Q: What chemical problem does this site on the VASt domain-containing protein pose?

A: It mixes nonpolar side chains with charged ones, across helices, strands and loops. A binder has to cover the greasy parts without burying charges that lack a partner. All structures and binding effects here come from computation, not experiment.

Q: The target's sequence is: MRVTETCAEINLQDLLDHTSARLRMYLDEVLESITDEERSSLELLSKWGCDGSQQQQFKQKFGNSTDSGSNIFQSSFVPIRLICNIGDKKKIIWQNRVPSSARYCRPIRIRFVHETKDITNEEIYYIEYQIKTLKKSEVRRTNGSLLKVKHTLAFTMIDAKVCNAATNTSSTMRCYICGQTSKRLQ

The starting design, a 67-residue minibinder, is: NEPKRLKKKIKKAPGSPKDLIKLIKLVMKAMYRAARSDDEDAIDEYDELLDLLDEVIEQFRRLARRN

Predicted structure:
């Protein structure tokens, strides 16, 4: 994890490892009920994006025209579904019931900079590099055996902004319906 | 307890943008530590910290709208 005057970030691998471990905790019974072959083909599908457009107005208040923290530019991801892949068969093990909830919008990097095309493109390259170098998450089951979770992340232009800007409104992703599950996280 | 300490700081947070940025950094630091931990309590701590992050970011955005 890195913290500077203009940046706070969490390694994407660490975040996905944490997300996978949390899913295992809630899915023990389901994971016991599937085959060994199915458990060896787990894949977590997530969406990611970045957003900073609402922060331009703070630039005037900070009295600094550069990356002094006058703006917030944020990249984040949302876990969408966990599946098994057996040949051409796909089996849904878990699906995010409230993908619009802020609780599932997991920040990757927060930068205190003005959003520009260059900053947005830099962030895209930065996150895409981390995606390309991802390893499967390794998660211990209660019986001590190891699960490996493959990751696939799809870019979307508005995920973080939709999660923040659509607070208290119904959306197709339901990112902001906190507490709709019987547990704090799925 | 880190989320409780940060929650108190957020409740006391002045309308200063620099103080809100410091709080965002503190919350992200705590989230990073929780994300790396195998402890079950750390997983719940991450969720509490995520809620606090949303609160501080909302305070930051509310300050922007007033100006």
């Amino acid at each position: 994890m890195r913290v500077t005057e203009t940046c706070a970030e969490i390694n994407l691998q660490d975040l996905l490892d944490h997300t996978s471990a949390r899913l295992r905790m809630y899915l023990d019974e389901v994971l016991e009920s599937i085959t060994d072959e199915e458990r060896s083909s787990l894949e977590l599908l997530s969406k990611w994006g970045c957003d900073g457009s609402q922060q331009q107005q703070f630039k005037q208040k900070f009295g600094n025209s550069t990356d002094s923290g006058s703006n917030i530019f944020q990249s984040s991801f949302v876990p969408i579904r966990l599946i098994c892949n057996i040949g051409d068969k796909k089996k849904i093990i878990w699906q995010n019931r409230v993908p619009s909830s802020a609780r599932y919008c997991r920040p990757i990097r927060i930068r205190f900079v003005h959003e520009t095309k260059d900053i947005t493109n830099e962030e895209i390259y930065y996150i895409e590099y981390q995606i390309k170098t991802l390893k499967k998450s390794e998660v211990r089951r209660t019986n001590g055996s190891l699960l490996k979770v493959k990751h696939t992340l799809a870019f979307t232009m508005i995920d973080a902004k939709v999660c923040n800007a659509a607070t208290n409104t119904s959306s197709t992703m339901r990112c902001y319906i906190c507490g709709q599950t019987s547990k704090r996280l799925q | 307890n880190e989320p409780k300490r940060l929650k108190k700081k957020i409740k006391k947070a002045p309308g200063s943008p620099k103080d809100l940025i410091k709080l965002i950094k503190l919350v992200m630091k705590a989230m990073y530590r929780a994300a790396r931990s195998d402890d079950e309590d750390a997983i719940d701590e991450y969720d509490e910290l995520l809620d606090l992050l949303d609160e501080v970011i909302e305070q930051f955005r509310r300050l922007a709208r007033r100006n």

Each mutant is made from the reference, the best design so far, and compared with it. Binder Lys29, in helix 2, rests on target Met1. With Lys29→Phe, does the binder hold on any differently?

A: Not really; the predicted hold is the same. Phe lies against Met1 too, so the ring seems to add little to what lysine's carbon chain offers. Lys29 stays.

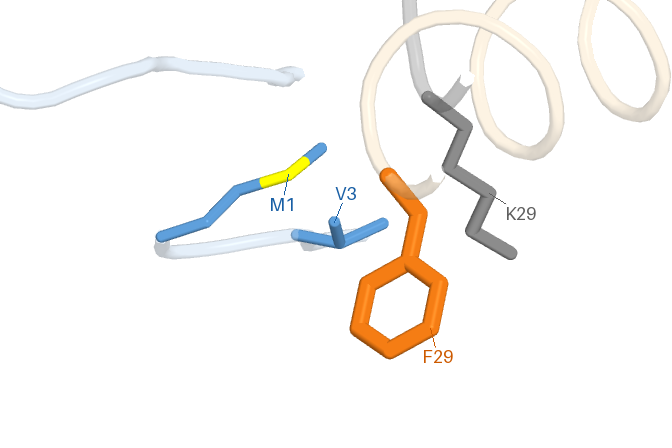
Lys29→Phe near target Met1 and Val3, with the old side chain gray, the new one orange and target residues blue. Dashes in these pictures mark polar contacts in a single prediction; the discussion ignores those that don't recur across predictions.

Q: Binder Tyr32, also in helix 2, packs against target Ile10. Will Tyr32→Trp let the binder engage more strongly?

A: No, about as strongly in the model. The larger ring still meets only Ile10, and the reference is unchanged.

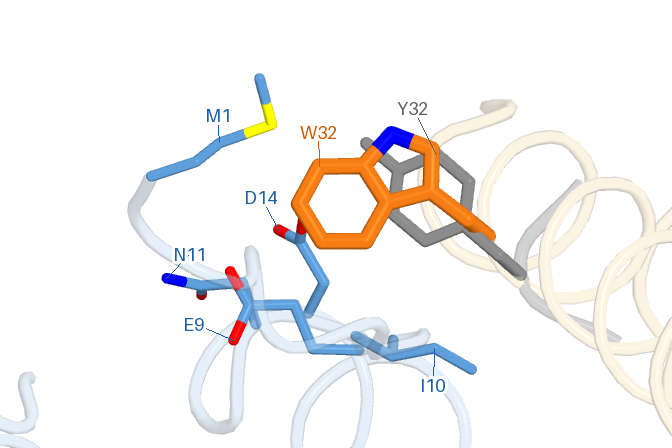
Tyr32→Trp with target Met1, Glu9, Ile10, Asn11 and Asp14.

Q: In binder helix 3, Ile43 touches target His18, Arg22 and Met25. Good or bad for binding: Ile43→Phe?

A: Good, by a large predicted margin. Phe keeps those partners and adds target Ala21. The binder also shifts: its Tyr32 now packs against and hydrogen-bonds to target Asp14, and its Arg61 meets target Gln54. A broad, flat ring probably covers this face of the target helix better than a branched chain. This mutant becomes the reference.

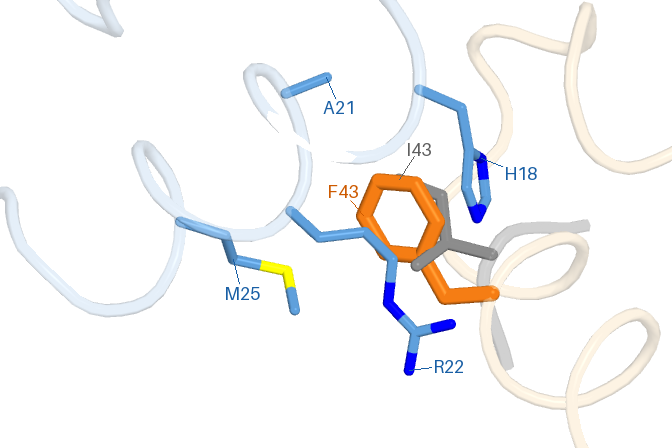
Ile43→Phe with target His18, Ala21, Arg22 and Met25.

Q: Binder Ala35, in helix 2, sits against target His18. Is binding preserved with Ala35→Lys?

A: No, predicted binding is greatly reduced. Lys lies against target Asp14 instead, without forming a salt bridge, and the binder moves. Helix 2 gains contacts with target Met1, Val3 and Glu5, but binder Ile24 leaves target Ile110 and Phe112, and binder Met28 leaves target Pro107. The long side chain probably lacks room, so Ala35 stays.

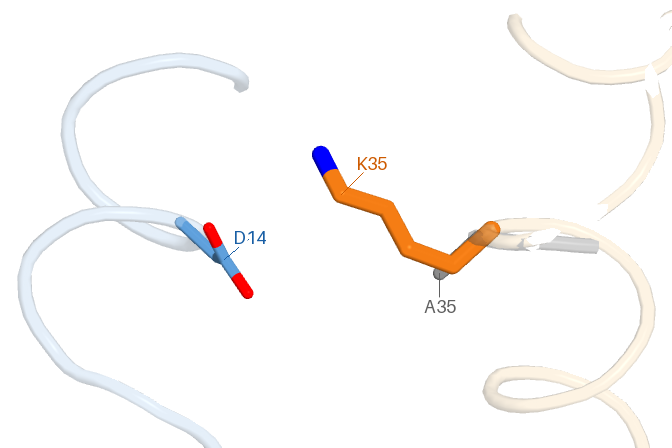
Ala35→Lys near target Asp14, with the old binder laid onto the new pose.

Q: Binder Leu53, in helix 3, covers target Pro107 and Ile110. Is the Leu53→Val mutant a stronger binder?

A: No, it is predicted to be much weaker. Val loses Pro107 and only grazes Ile110. It is just as much a hydrocarbon, but apparently too short to reach this patch, and it suits a helix less well. Leu53 is kept.

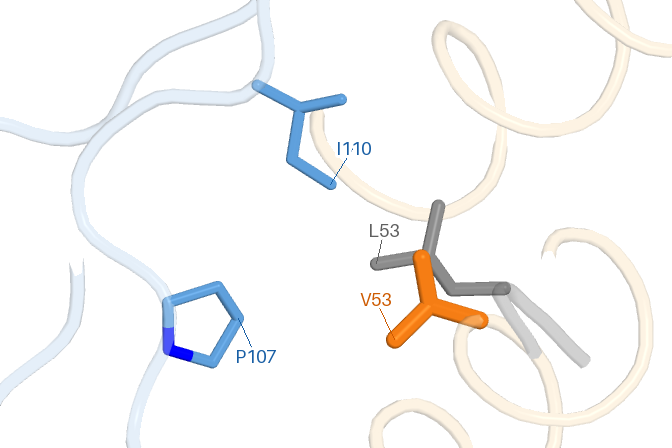
Leu53→Val with target Pro107 and Ile110.

Q: Binder Glu40, in helix 3, leans on target Met25. Does Glu40→Phe help or hurt?

A: It hurts badly in the prediction. Phe still touches Met25, but binder Tyr32 loses its hold on target Asp14, and binder Arg61 parts from target Gln54. Removing a negative charge near target Arg24 may also matter, though the local contacts don't settle the cause. Glu40 remains.

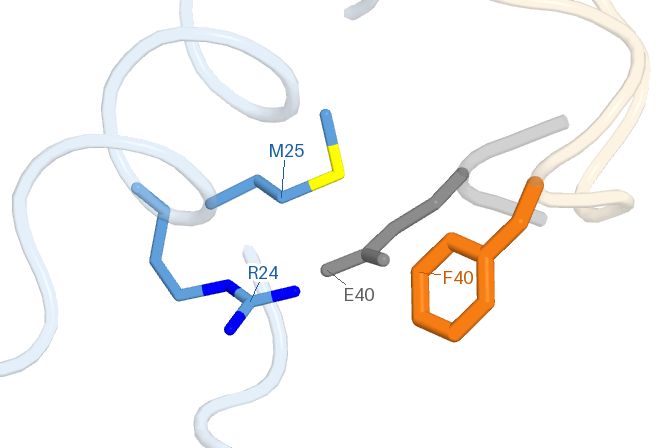
Glu40→Phe with target Arg24 and Met25.

Q: Binder Ile57, further along helix 3, just brushes target Ile72, Gln74 and Ile110. If we swap in Ile57→Ala, does the hold change?

A: Yes, the modelled hold is far weaker. Ala makes no lasting contact with the target, and binder Tyr32 again lets go of target Asp14. Such light contacts hardly explain so large a drop; perhaps Ile fills space that steadies the binder's seating. Ile57 stays.

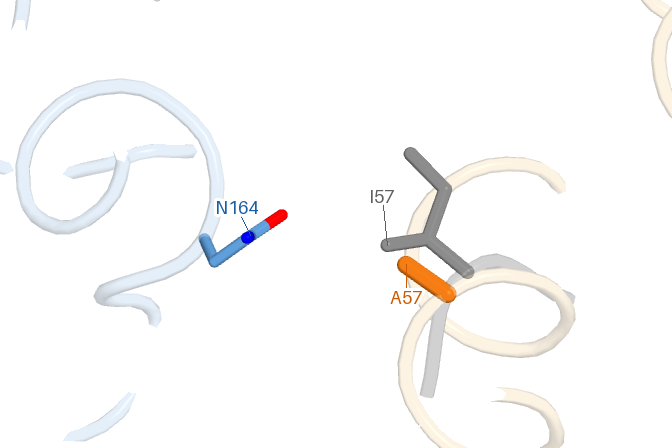
Ile57→Ala with target Asn164, the old binder laid onto the new pose.

Q: Binder Ile21, in helix 2, lies on target Phe112. Will Ile21→Met strengthen the engagement?

A: No, it is expected to be about as strong. Met covers the same ring. The contact between binder Arg61 and target Gln54 disappears, which suggests it counts for little. The reference stands.

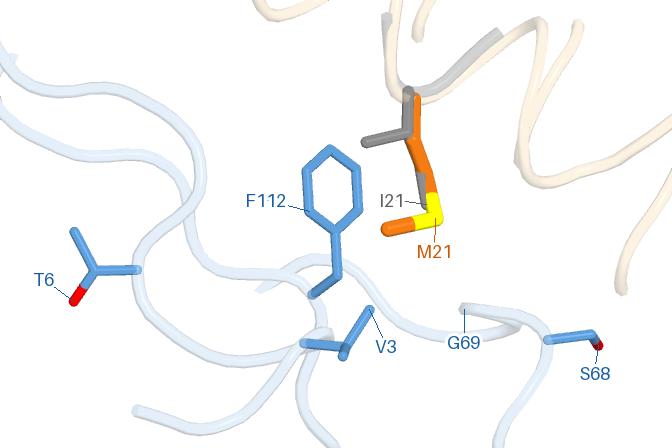
Ile21→Met with target Val3, Thr6, Ser68, Gly69 and Phe112.

Q: Binder Leu50, in helix 3, packs against target Arg103 and Pro107. Is Leu50→Gln good or bad for binding?

A: Neither, as computed. Gln trades that packing for hydrogen bonds to target Arg106 and the backbone of target Ala102 and Cys105. The pose moves, bringing binder Phe60 to target Asn71 and taking binder Arg61 off target Gln54. The new bonds plausibly just offset the lost packing and the cost of stripping water from an amide. Leu50 is retained.

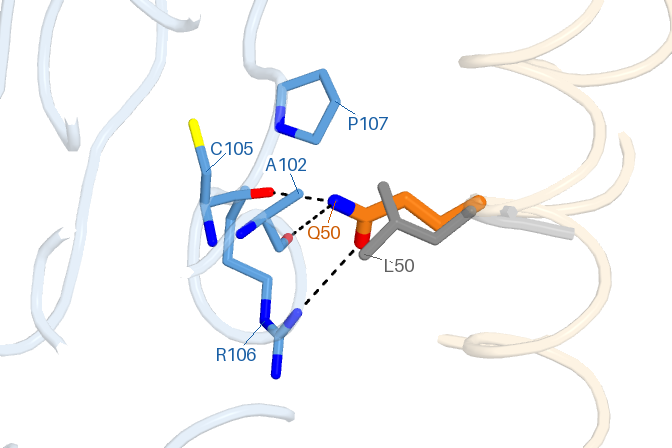
Leu50→Gln with target Ala102, Cys105, Arg106 and Pro107, the old binder laid onto the new pose.

Q: In the reference, binder Tyr32 touches target Ile10 and Asp14, hydrogen-bonding to the latter. Is binding preserved with Tyr32→Gln?

A: Preserved and improved, the prediction says. Gln keeps the Ile10 packing and the Asp14 bond, and adds a hydrogen bond to the backbone of target Asn11. Binder Met31 gains target Ile10, while binder Ile24 loses target Ile110. Since Trp changed little in the starting design, this position probably rewards well-placed polar groups more than ring area. This mutant is the new reference.

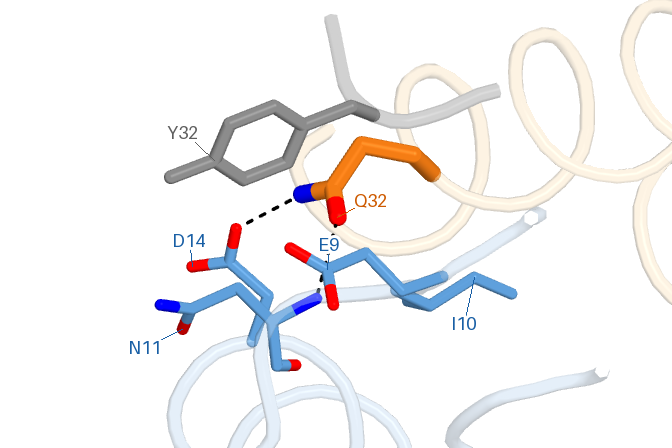
Tyr32→Gln with target Glu9, Ile10, Asn11 and Asp14.

Q: Binder Arg36, in helix 2, packs against target Asp14 and forms a salt bridge with it. Is the Arg36→Lys mutant a stronger binder?

A: No, it is predicted to bind about as well. Lys keeps the packing but not the bridge, so a nearby positive charge may be enough. Arg36 stays.

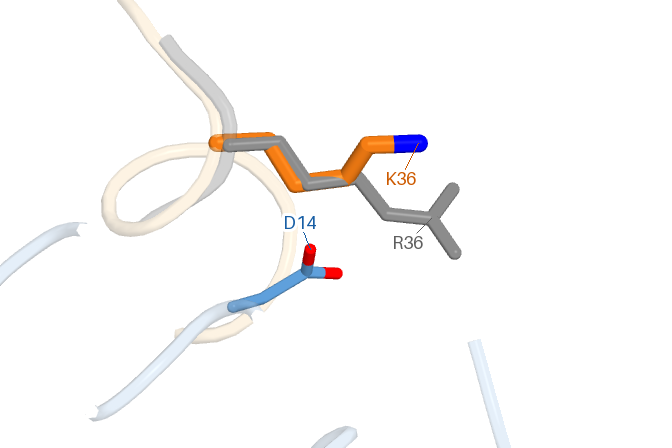
Arg36→Lys with target Asp14.

Q: Binder Asp38, in the loop between helices 2 and 3, has no regular partner on the target. Does Asp38→His help or hurt?

A: Neither, in the model. His reaches target Asp17 and Ala21, but salt bridges are lost from binder Glu40 to target Arg24 and from binder Asp51 to target Arg103. Gains and losses may cancel, and Asp38 is kept.

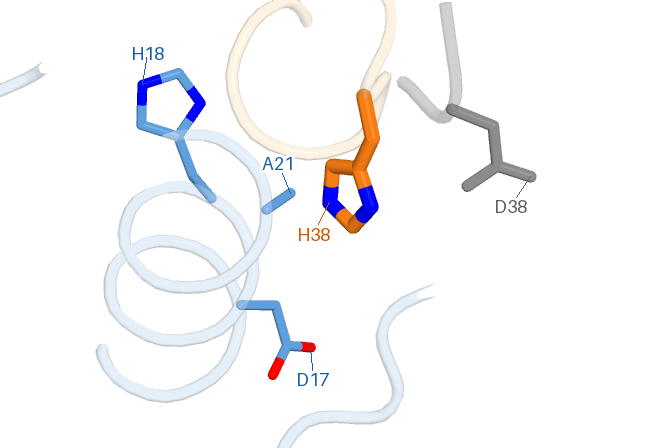
Asp38→His with target Asp17, His18 and Ala21.

Q: Back to binder Ala35, against target His18. Does Ala35→Thr change the hold?

A: Not really; the computed hold is much as before. Thr keeps His18 and also touches target Asp14. Set beside the Lys result, this suggests room for a small side chain but not a long, charged one. The reference keeps Ala.

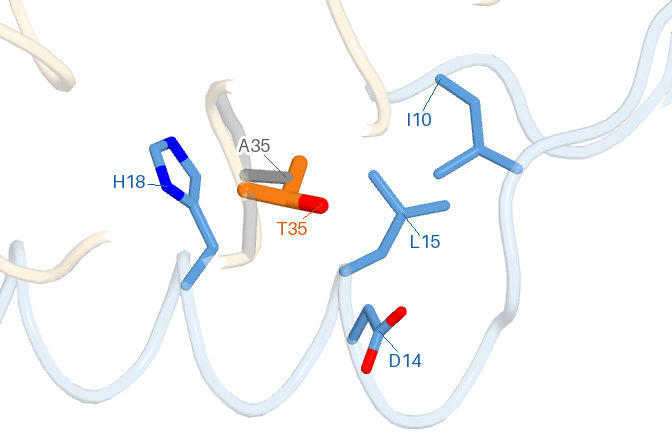
Ala35→Thr with target Ile10, Asp14, Leu15 and His18.

Q: Binder Ile21 still rests on target Phe112. Will Ile21→Arg give stronger engagement?

A: No, the prediction is about level. Arg touches Phe112 and target Gly69, and binder Ile24 regains target Ile110. Ile, Met and Arg can all lay carbon against the ring, which may be all this position needs. Ile21 remains.

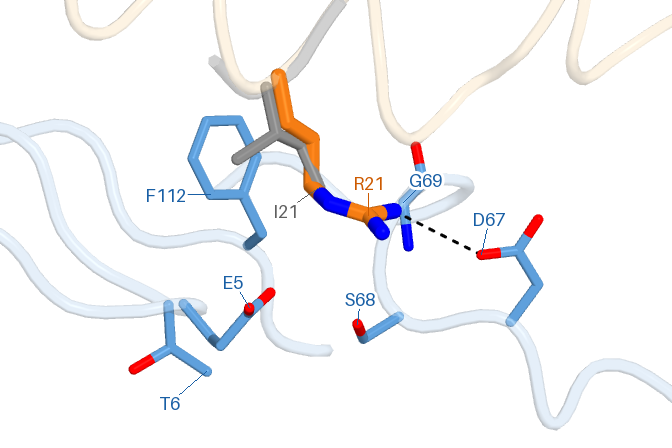
Ile21→Arg with target Glu5, Thr6, Asp67, Ser68, Gly69 and Phe112.

Q: Binder Lys25, in helix 2, packs against target Cys7. Good or bad: Lys25→Val?

A: Neither good nor bad for predicted binding. Val only skims target Cys7, Ala8 and Phe112, and the salt bridges of binder Glu40 and Asp51 drop out. Neither the Cys7 contact nor those bridges seem essential. Lys25 stays.

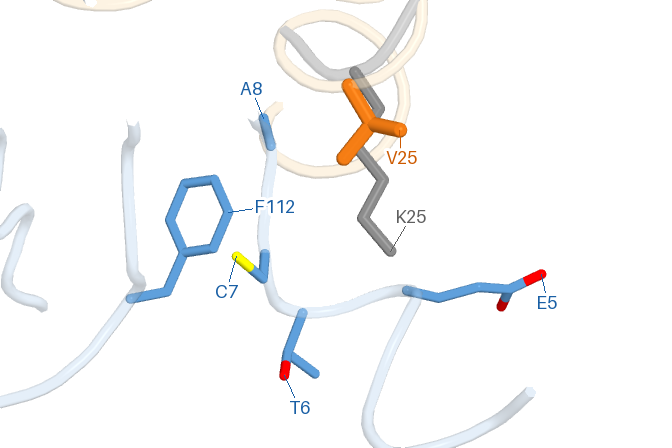
Lys25→Val with target Glu5, Thr6, Cys7, Ala8 and Phe112.

Q: Which design is best overall?

A: The one carrying Tyr32→Gln + Ile43→Phe. It is predicted to bind far better than the start, and its interface is modelled with confidence. Its sequence is: NEPKRLKKKIKKAPGSPKDLIKLIKLVMKAMQRAARSDDEDAFDEYDELLDLLDEVIEQFRRLARRN

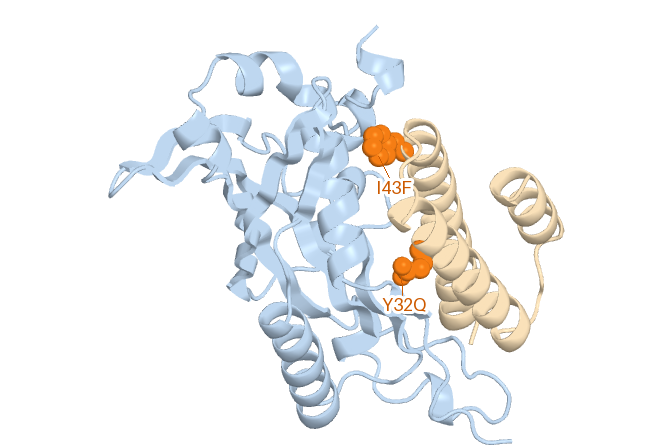
The final complex, with the target pale blue, the binder pale orange and the side chains that differ from the start as orange spheres.

Q: What does this target want from a binder?

A: The predictions favor an aromatic ring at binder position 43, across target His18, Ala21, Arg22 and Met25, and an amide at binder position 32, bonding to target Asn11 and Asp14. They favor leucine's reach at binder position 53, over target Pro107 and Ile110, along with a bulky aliphatic residue at 57, a small one at 35 and glutamate at 40.

Binder Met28 on target Ile10, Pro107 and Ile110, binder Tyr46 on target Leu15, His18 and Arg106, and the salt bridge from binder Asp47 to target Arg22 also build the modelled interface, though no mutant tests them. Binder positions 21, 25, 29, 36, 38 and 50 tolerate the substitutions tried, with no predicted gain. What the predictions warn against in the binder is shortening 53 or 57, putting a long, charged chain at 35, or replacing the acid at 40 with phenylalanine.